# Nanobody variants against a Phyllobacteriaceae GAF domain-containing protein

Target, a GAF domain-containing protein: MQPEKIFAALGAFGTALAQGGAPDAPWTALQTLAQRIVGARLFTVMAIDLDANVASRLYTNMPDVYPVSGTKPISVTPWFEQVVLDKKMFVMNTIAEISQHFFDHELIASLGCGSCVNLPVIVKGRALGTMNMLNSEGYFTPEQLDLVQHLQVPAMAAFLAAGEAATP

Starting nanobody: EVQLVESGGGVVQPGGSLRLSCAASGFTISDYLMAWYRQAAGIERELIASIYGEGNTNYVDSVKGRFTISRDNSENTMYLQMNSLRAEDTGLYYCARRKLFIRFYIYWGQGTLVTVSS

Folding the sequences together gives this model.
């Protein structure tokens, strides 16, 4: 992807975020950006609260078949250790890899997905959650993963903006 | 207006007990994540206990089994029962309010001092 196209997409994201709107506006802006730069069949946002020891899927682009969730207790798994504690992106490029970590791998496969990137959203040393992109098997090549890096700051901005809107 | 008023701090011997209270006004405590933080001299505030939703609680390891967070929704008041107190528990104890998942918009009380010494 040409750098000027990335810059234009980031500019449009900033404009969308500044406009505000519905409570989900930061998430829809982030999804639009992720689709322009990286591409995802399934795009979700998971919020994490380490103080309360819970997580929740707050956003999905496929609400009818892969809905948002209520709060769930955090399980300390190898995935959680890498993404949340070590603050490192998690990458899986086959449905076999996904099945080792996600119990809902059959549903994921039924949506045409067989690859996944979980990007941790870190602000001030603390994990706020993850931005998650899923696509067909092998989609997240090294080239695609380089493009995902452009989403780190936008994801931070979206999480902070969503928090601002939720403050009374 | 939003107010958090802590009380119940004091001086206590090691092994003793204290019960802290946080009276809240201007909002309904059951709509928020409520928490106790502790600040010892020379270190930053640390979360020690939280309560949200239908009584879901969480504790840091250093107080687990000794401290109990609770709330009385009819009195709009949160409590911290502190048992088996140690010298390391000495510090300012703050009541705090925030929304779940939103840790950068915290409302603080003034703090109540707990001193554990023989």

The target site includes a strand-and-loop stretch from Ala47 to Leu58, nearby Thr71, a segment from Val123 to Leu128, and a helix and tail from Leu160 onward. Numbering is sequential along each chain, not by an antibody scheme. All structures and binding effects here are inferred by computation, not measured.

## p.Phe101Asp

Binder Phe101, in CDR3, contacts target Ala47 to Asp49, Val54 to Ser56 and Thr71, and its backbone hydrogen-bonds to Asp49. Does p.Phe101Asp help or hurt?

It hurts predicted binding greatly, leaving no reliable pose. Aspartate probably fails to fill the ring's space and repels target Asp49.

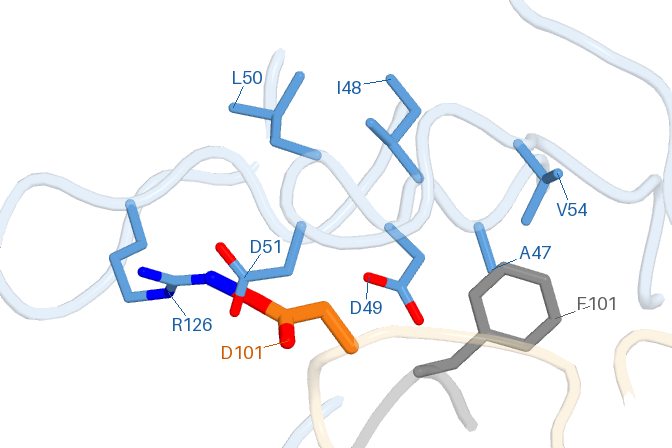
Binder p.Phe101Asp is shown with the old side chain gray, the new one orange, and target residues including Ala47, Asp49 and Val54 blue. In every panel, a dashed line is a polar contact in that particular model; the description keeps to bonds found in a majority of the models.

## p.Arg103Pro + p.Phe104Gly

In CDR3, binder Arg103 lies against the like-charged target Arg126, while Phe104 touches target Val123, Lys124, Leu128 and Leu160. How does predicted affinity change with proline and glycine here?

It falls sharply, and the binder's placement becomes uncertain. Uncovering a hydrophobic patch is a plausible cause, though this candidate cannot separate the edits.

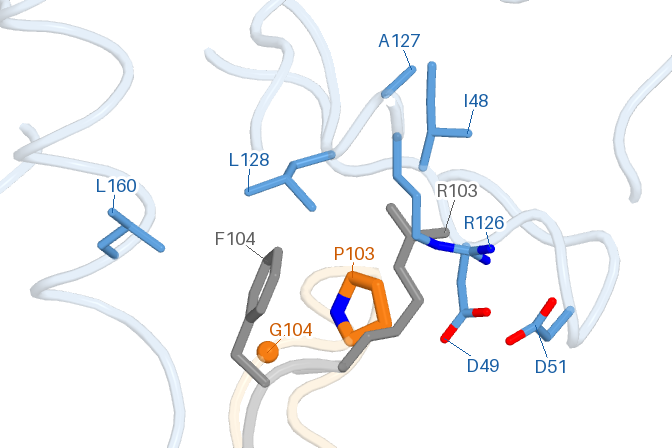
Binder p.Arg103Pro + p.Phe104Gly appears near target Arg126, Leu128 and Leu160.

## p.Tyr52Thr + p.Arg98Lys

Binder Tyr52, in CDR2, rests on target Ala52 and Val54, and CDR3's Arg98 forms salt bridges with target Asp49 and Asp51. Should this pair of edits be prioritized?

No, predicted binding drops steeply, with no dependable pose. Lost ring contact, altered salt bridges or both could be responsible.

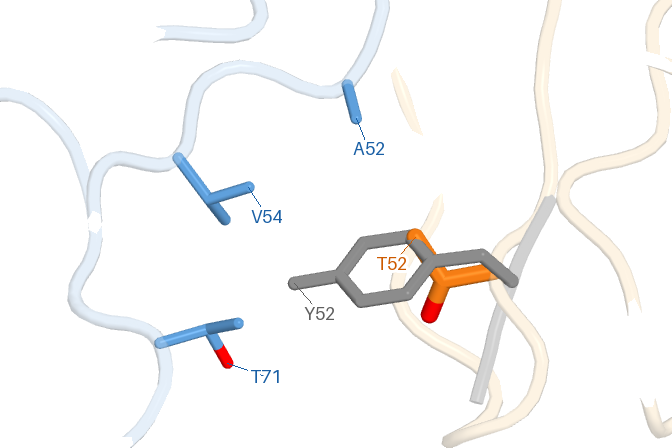
Binder p.Tyr52Thr is overlaid on the earlier pose beside target Ala52, Val54 and Thr71.

## p.Arg98Lys

Binder Arg98 spans target Asp49 and Asp51. Is p.Arg98Lys alone better than, worse than or the same as the current lead?

It is predicted to be far worse and cannot be placed reliably. Lysine keeps the charge, so arginine's reach and broad guanidinium group probably matter for engaging both carboxylates.

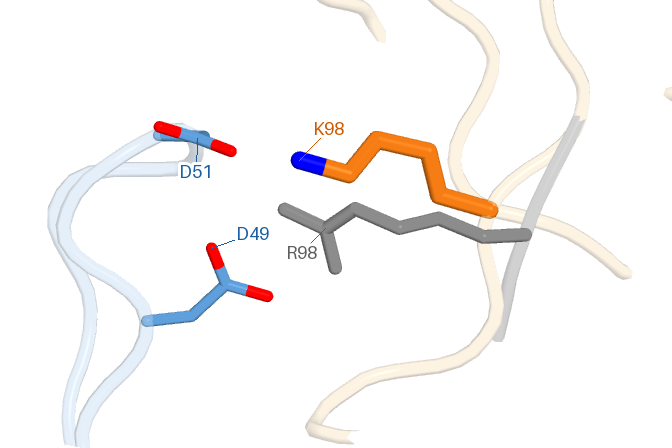
Binder p.Arg98Lys is overlaid on the earlier pose beside target Asp49 and Asp51.

## p.Leu33Gln + p.Ser50Glu + p.Arg98Gly

Binder Leu33, in CDR1, touches target Ala52. CDR2's Ser50 hydrogen-bonds to the backbone of target Asp51, and binder Arg98 pairs with both aspartates. What is the predicted consequence of these edits?

Decline, and a large one, with no trustworthy pose. Removing a positive charge and adding a negative one likely suits this acidic loop poorly, but no edit is isolated.

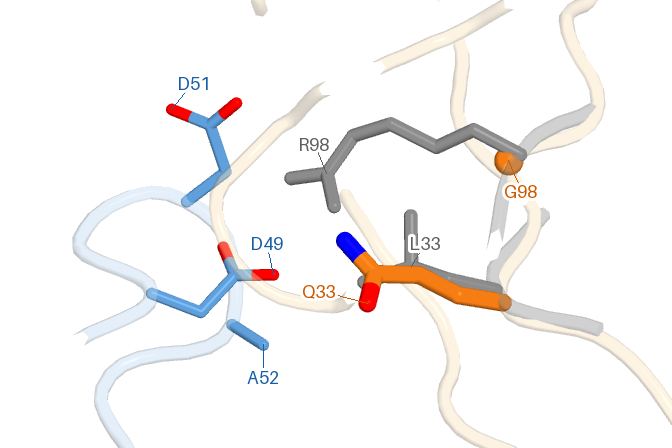
Binder p.Leu33Gln + p.Arg98Gly is overlaid on the earlier pose near target Asp49, Asp51 and Ala52.

## p.Tyr52Arg

Binder Tyr52 leans against target Ala52 and Val54. Does p.Tyr52Arg gain or lose affinity?

It loses much of its predicted affinity, and its contacts are uncertain. A long, charged side chain may be a poor partner for these small nonpolar residues.

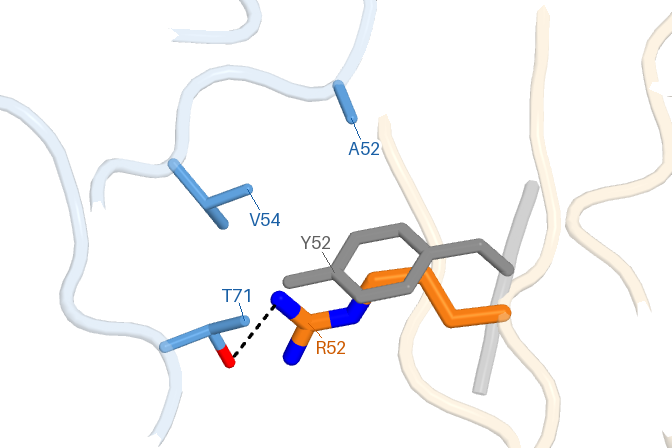
Binder p.Tyr52Arg appears with target Ala52, Val54 and Thr71.

## p.Leu100Asn

Binder Leu100, in CDR3, sits against target Asp49 and Val54. Does p.Leu100Asn help or hurt?

It hurts badly in the prediction, and no convincing pose emerges. Asparagine is similar in size but polar, suggesting that hydrophobic contact with target Val54 matters.

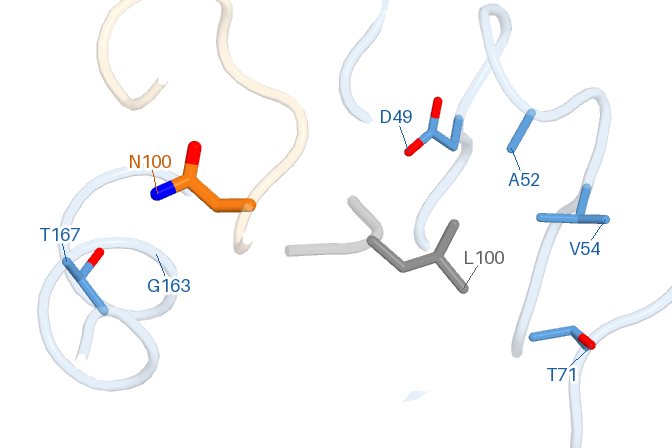
Binder p.Leu100Asn is overlaid on the earlier pose near target Asp49, Ala52 and Val54.

## p.Ser50Thr

Binder Ser50 hydrogen-bonds to the backbone of target Asp51. How does predicted affinity respond to p.Ser50Thr?

It rises greatly, and this candidate replaces the start as the current lead. Thr50 keeps the bond and also presses against target Asp51, probably because its extra methyl group tightens the fit.

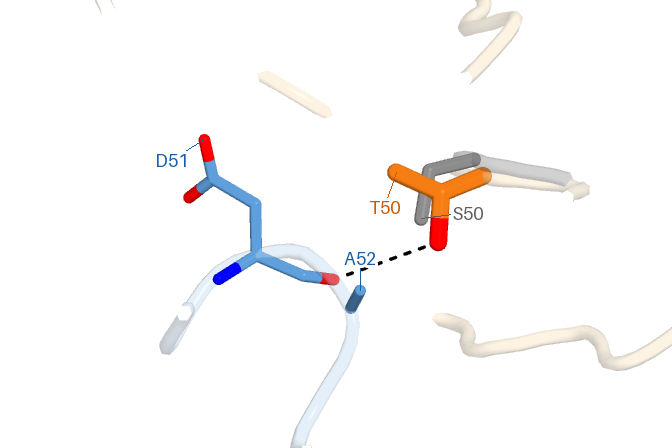
Binder p.Ser50Thr appears beside target Asp51 and Ala52.

## p.Arg103Pro + p.Phe104Trp

In the current lead, Arg103 still abuts target Arg126, while Phe104 touches only target Leu160. Does this pair of edits deserve priority?

Yes, predicted binding rises, and both carry forward. Pro103 meets target Arg126 and Leu128, and Trp104 covers target Val123, Lys124, Leu128 and Leu160. Less repulsion at position 103, a stiffer loop or wider coverage could contribute, although binder Arg98 now lies near target Arg126.

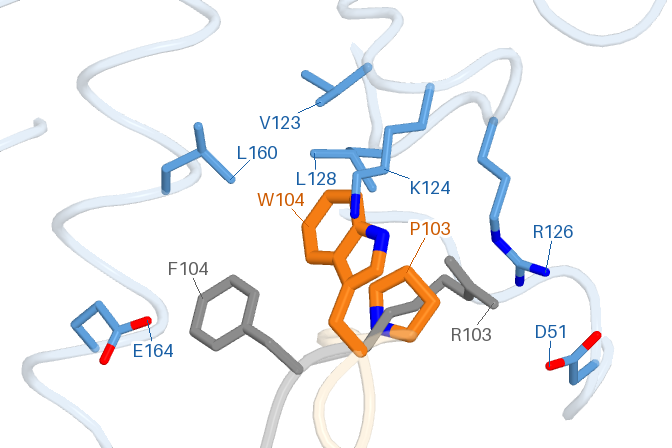
Binder p.Arg103Pro + p.Phe104Trp appears with target Val123, Arg126, Leu128 and Leu160.

## p.Trp104Phe

Binder Trp104 contacts target Val123, Lys124, Leu128 and Leu160. Is p.Trp104Phe better, worse or the same?

It is predicted to be better and becomes the current lead. Phe104 keeps those contacts and adds target Arg126, so the smaller ring may fit more closely. This candidate differs from the p.Ser50Thr design only by Pro103, so the predictions favor that proline in its own right.

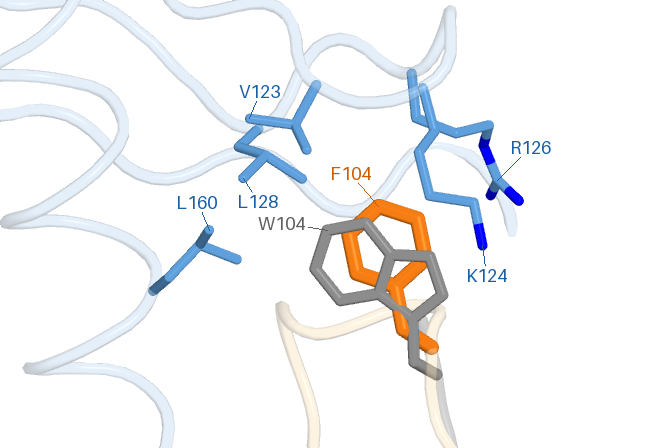
Binder p.Trp104Phe appears among target Val123, Lys124, Arg126, Leu128 and Leu160.

## p.Thr50Val

In the current lead, Thr50 rests against target Asp51. What is the predicted consequence of p.Thr50Val?

A steep decline, with the pose unresolved. Valine has threonine's shape without its hydroxyl. That suggests the hydrogen bond to the target backbone matters, although it does not appear in every Thr50 model.

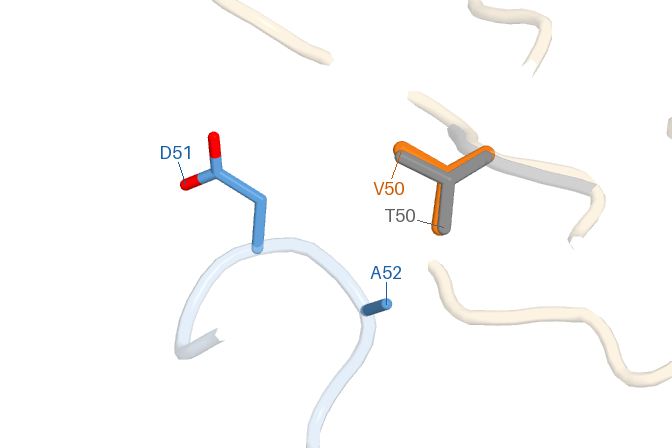
Binder p.Thr50Val is overlaid on the earlier pose beside target Asp51 and Ala52.

## p.Tyr52Thr + p.Ile102Val + p.Tyr105Arg

Binder Tyr52 now touches target Ala52, Val54 and Thr71, hydrogen-bonding to the last. In CDR3, Ile102 meets target Gly163, and Tyr105 has no consistent partner. Does this candidate gain or lose affinity?

It gains predicted affinity, and all three edits carry forward. Thr52 only grazes target Ala52, Val102 stays against target Gly163, and Arg105 forms a salt bridge with target Glu164. Elsewhere, binder Leu33 gains contact with target Ala52, while binder Glu54 and Lys99 hydrogen-bond to target Thr71 and the Ala165 backbone, respectively. The salt bridge may contribute, but no single edit can be credited.

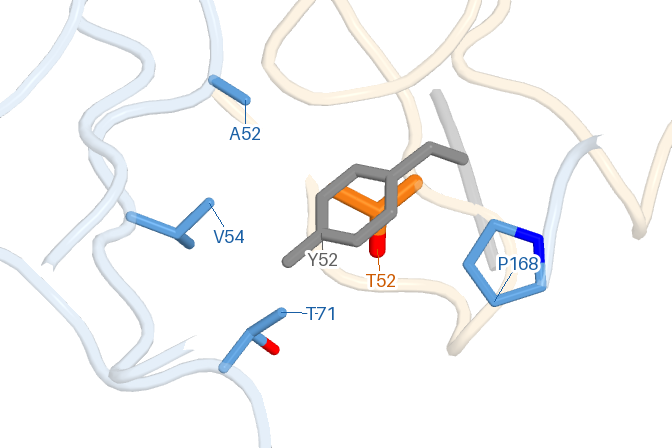
Binder p.Tyr52Thr appears with target Ala52, Val54, Thr71 and Pro168.

## p.Glu54Pro + p.Phe104Met

Binder Glu54, in CDR2, hydrogen-bonds to target Thr71, and Phe104 covers the patch around target Leu128. Do these edits help or hurt?

They hurt predicted binding severely, leaving no credible pose. Proline lacks glutamate's polar side chain and methionine lacks a flat ring, so either could be the cause.

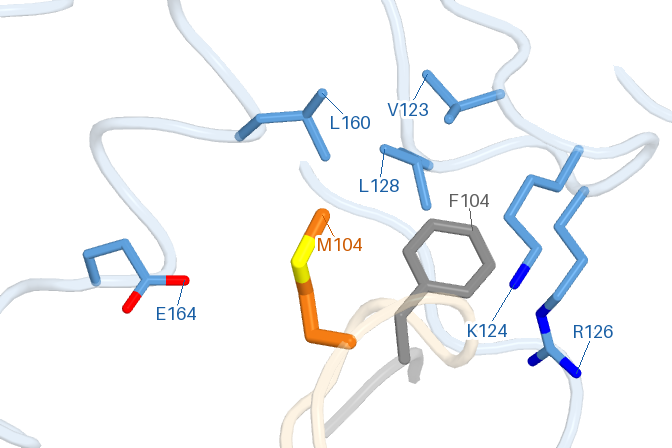
Binder p.Phe104Met is overlaid on the earlier pose near target Val123, Leu128 and Leu160.

## p.Val102Gly

Binder Val102 lies against Gly163 in the target helix. How does p.Val102Gly change predicted affinity?

It falls sharply. Gly102 merely brushes target Asp49, binder Thr50 loses its hold on target Asp51, and binder Leu100 leaves target Val54. New contacts from binder Tyr32, Thr50 and Thr52 to target Pro168, Ala52 and Val54, respectively, do not compensate. Glycine probably loosens CDR3 and lets the interface shift.

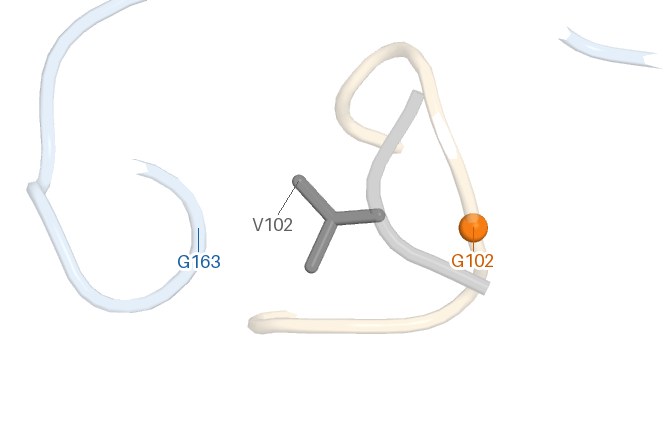
Binder p.Val102Gly appears beside target Gly163.

## p.Tyr32Ser + p.Phe101Ser

Binder Tyr32, in CDR1, skims target Thr167, while Phe101 keeps its original partners and also reaches target Leu58. Should this candidate be prioritized?

No, predicted binding falls far, and the pose is uncertain. Losing the extensive contacts of Phe101 is the likelier cause, consistent with p.Phe101Asp, though the edits are not separated.

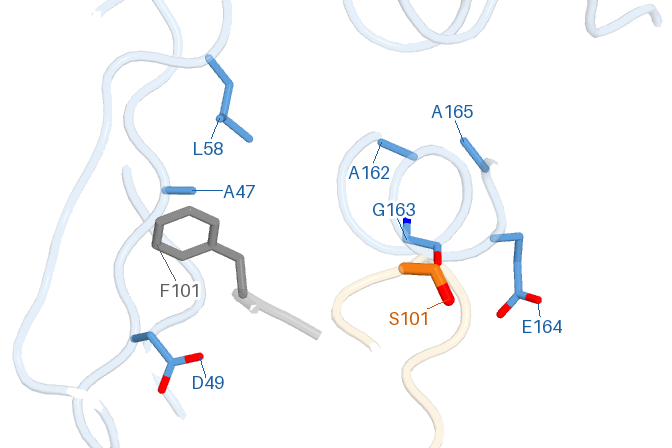
Binder p.Phe101Ser is overlaid on the earlier pose near target Ala47, Asp49 and Leu58.

## p.Lys99Pro

Binder Lys99, in CDR3, hydrogen-bonds to the target backbone at Gly163 and Ala165 and touches target Thr167. Is p.Lys99Pro better, worse or the same?

It is predicted to be much worse, with no settled pose. Proline cannot donate hydrogen bonds and may also distort the loop.

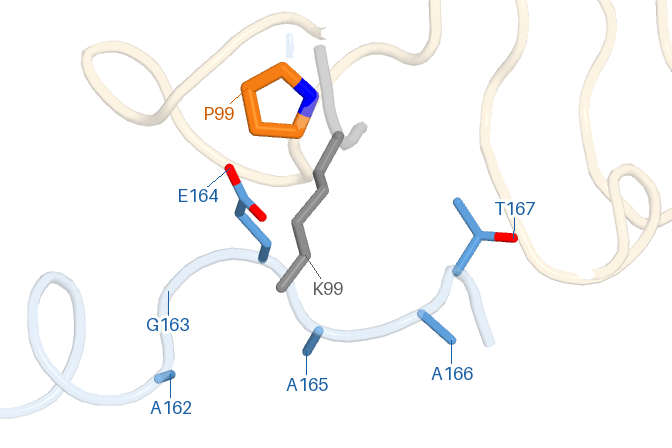
Binder p.Lys99Pro appears beside target Ala162 through Thr167.

## What this target wants from a binder

The best-ranked design carries p.Ser50Thr + p.Tyr52Thr + p.Ile102Val + p.Arg103Pro + p.Tyr105Arg. Its interface is confidently modelled, and it is predicted to bind far better than the start.

Its sequence: EVQLVESGGGVVQPGGSLRLSCAASGFTISDYLMAWYRQAAGIERELIATITGEGNTNYVDSVKGRFTISRDNSENTMYLQMNSLRAEDTGLYYCARRKLFVPFRIYWGQGTLVTVSS

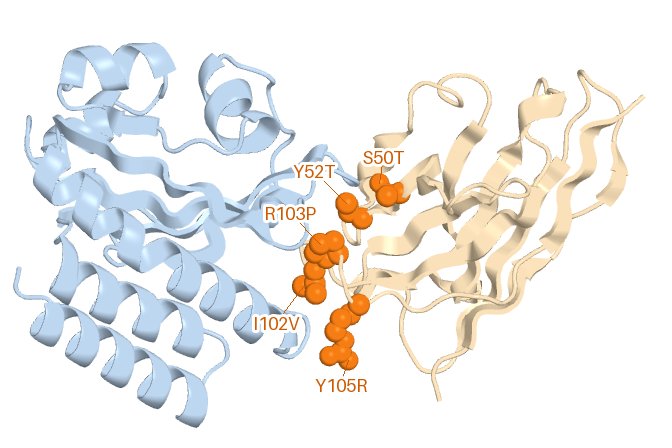
The whole complex shows the target pale blue, the binder pale orange, and side chains that differ from the start as orange spheres.

The predictions favor a CDR3 anchored by aromatic rings: Phe101 on the target strands around Ala47 and Val54, and Phe104, in preference to tryptophan, on the patch around target Leu128. Between them, they favor a branched nonpolar residue at binder position 102 and proline over arginine at 103. Hydrophobic Leu100 adds contact with target Val54.

For the target's acidic Asp49 and Asp51, they favor binder Arg98 and Thr50. Binder Lys99 holds the end of the target helix, and binder Arg105 complements target Glu164, though its separate benefit is untested.

In the binder, the predictions argue against small polar residues at 101, glycine at 102, asparagine at 100, proline at 99 and arginine at 52. Even conservative edits, such as lysine at 98 or valine at 50, are strongly disfavored.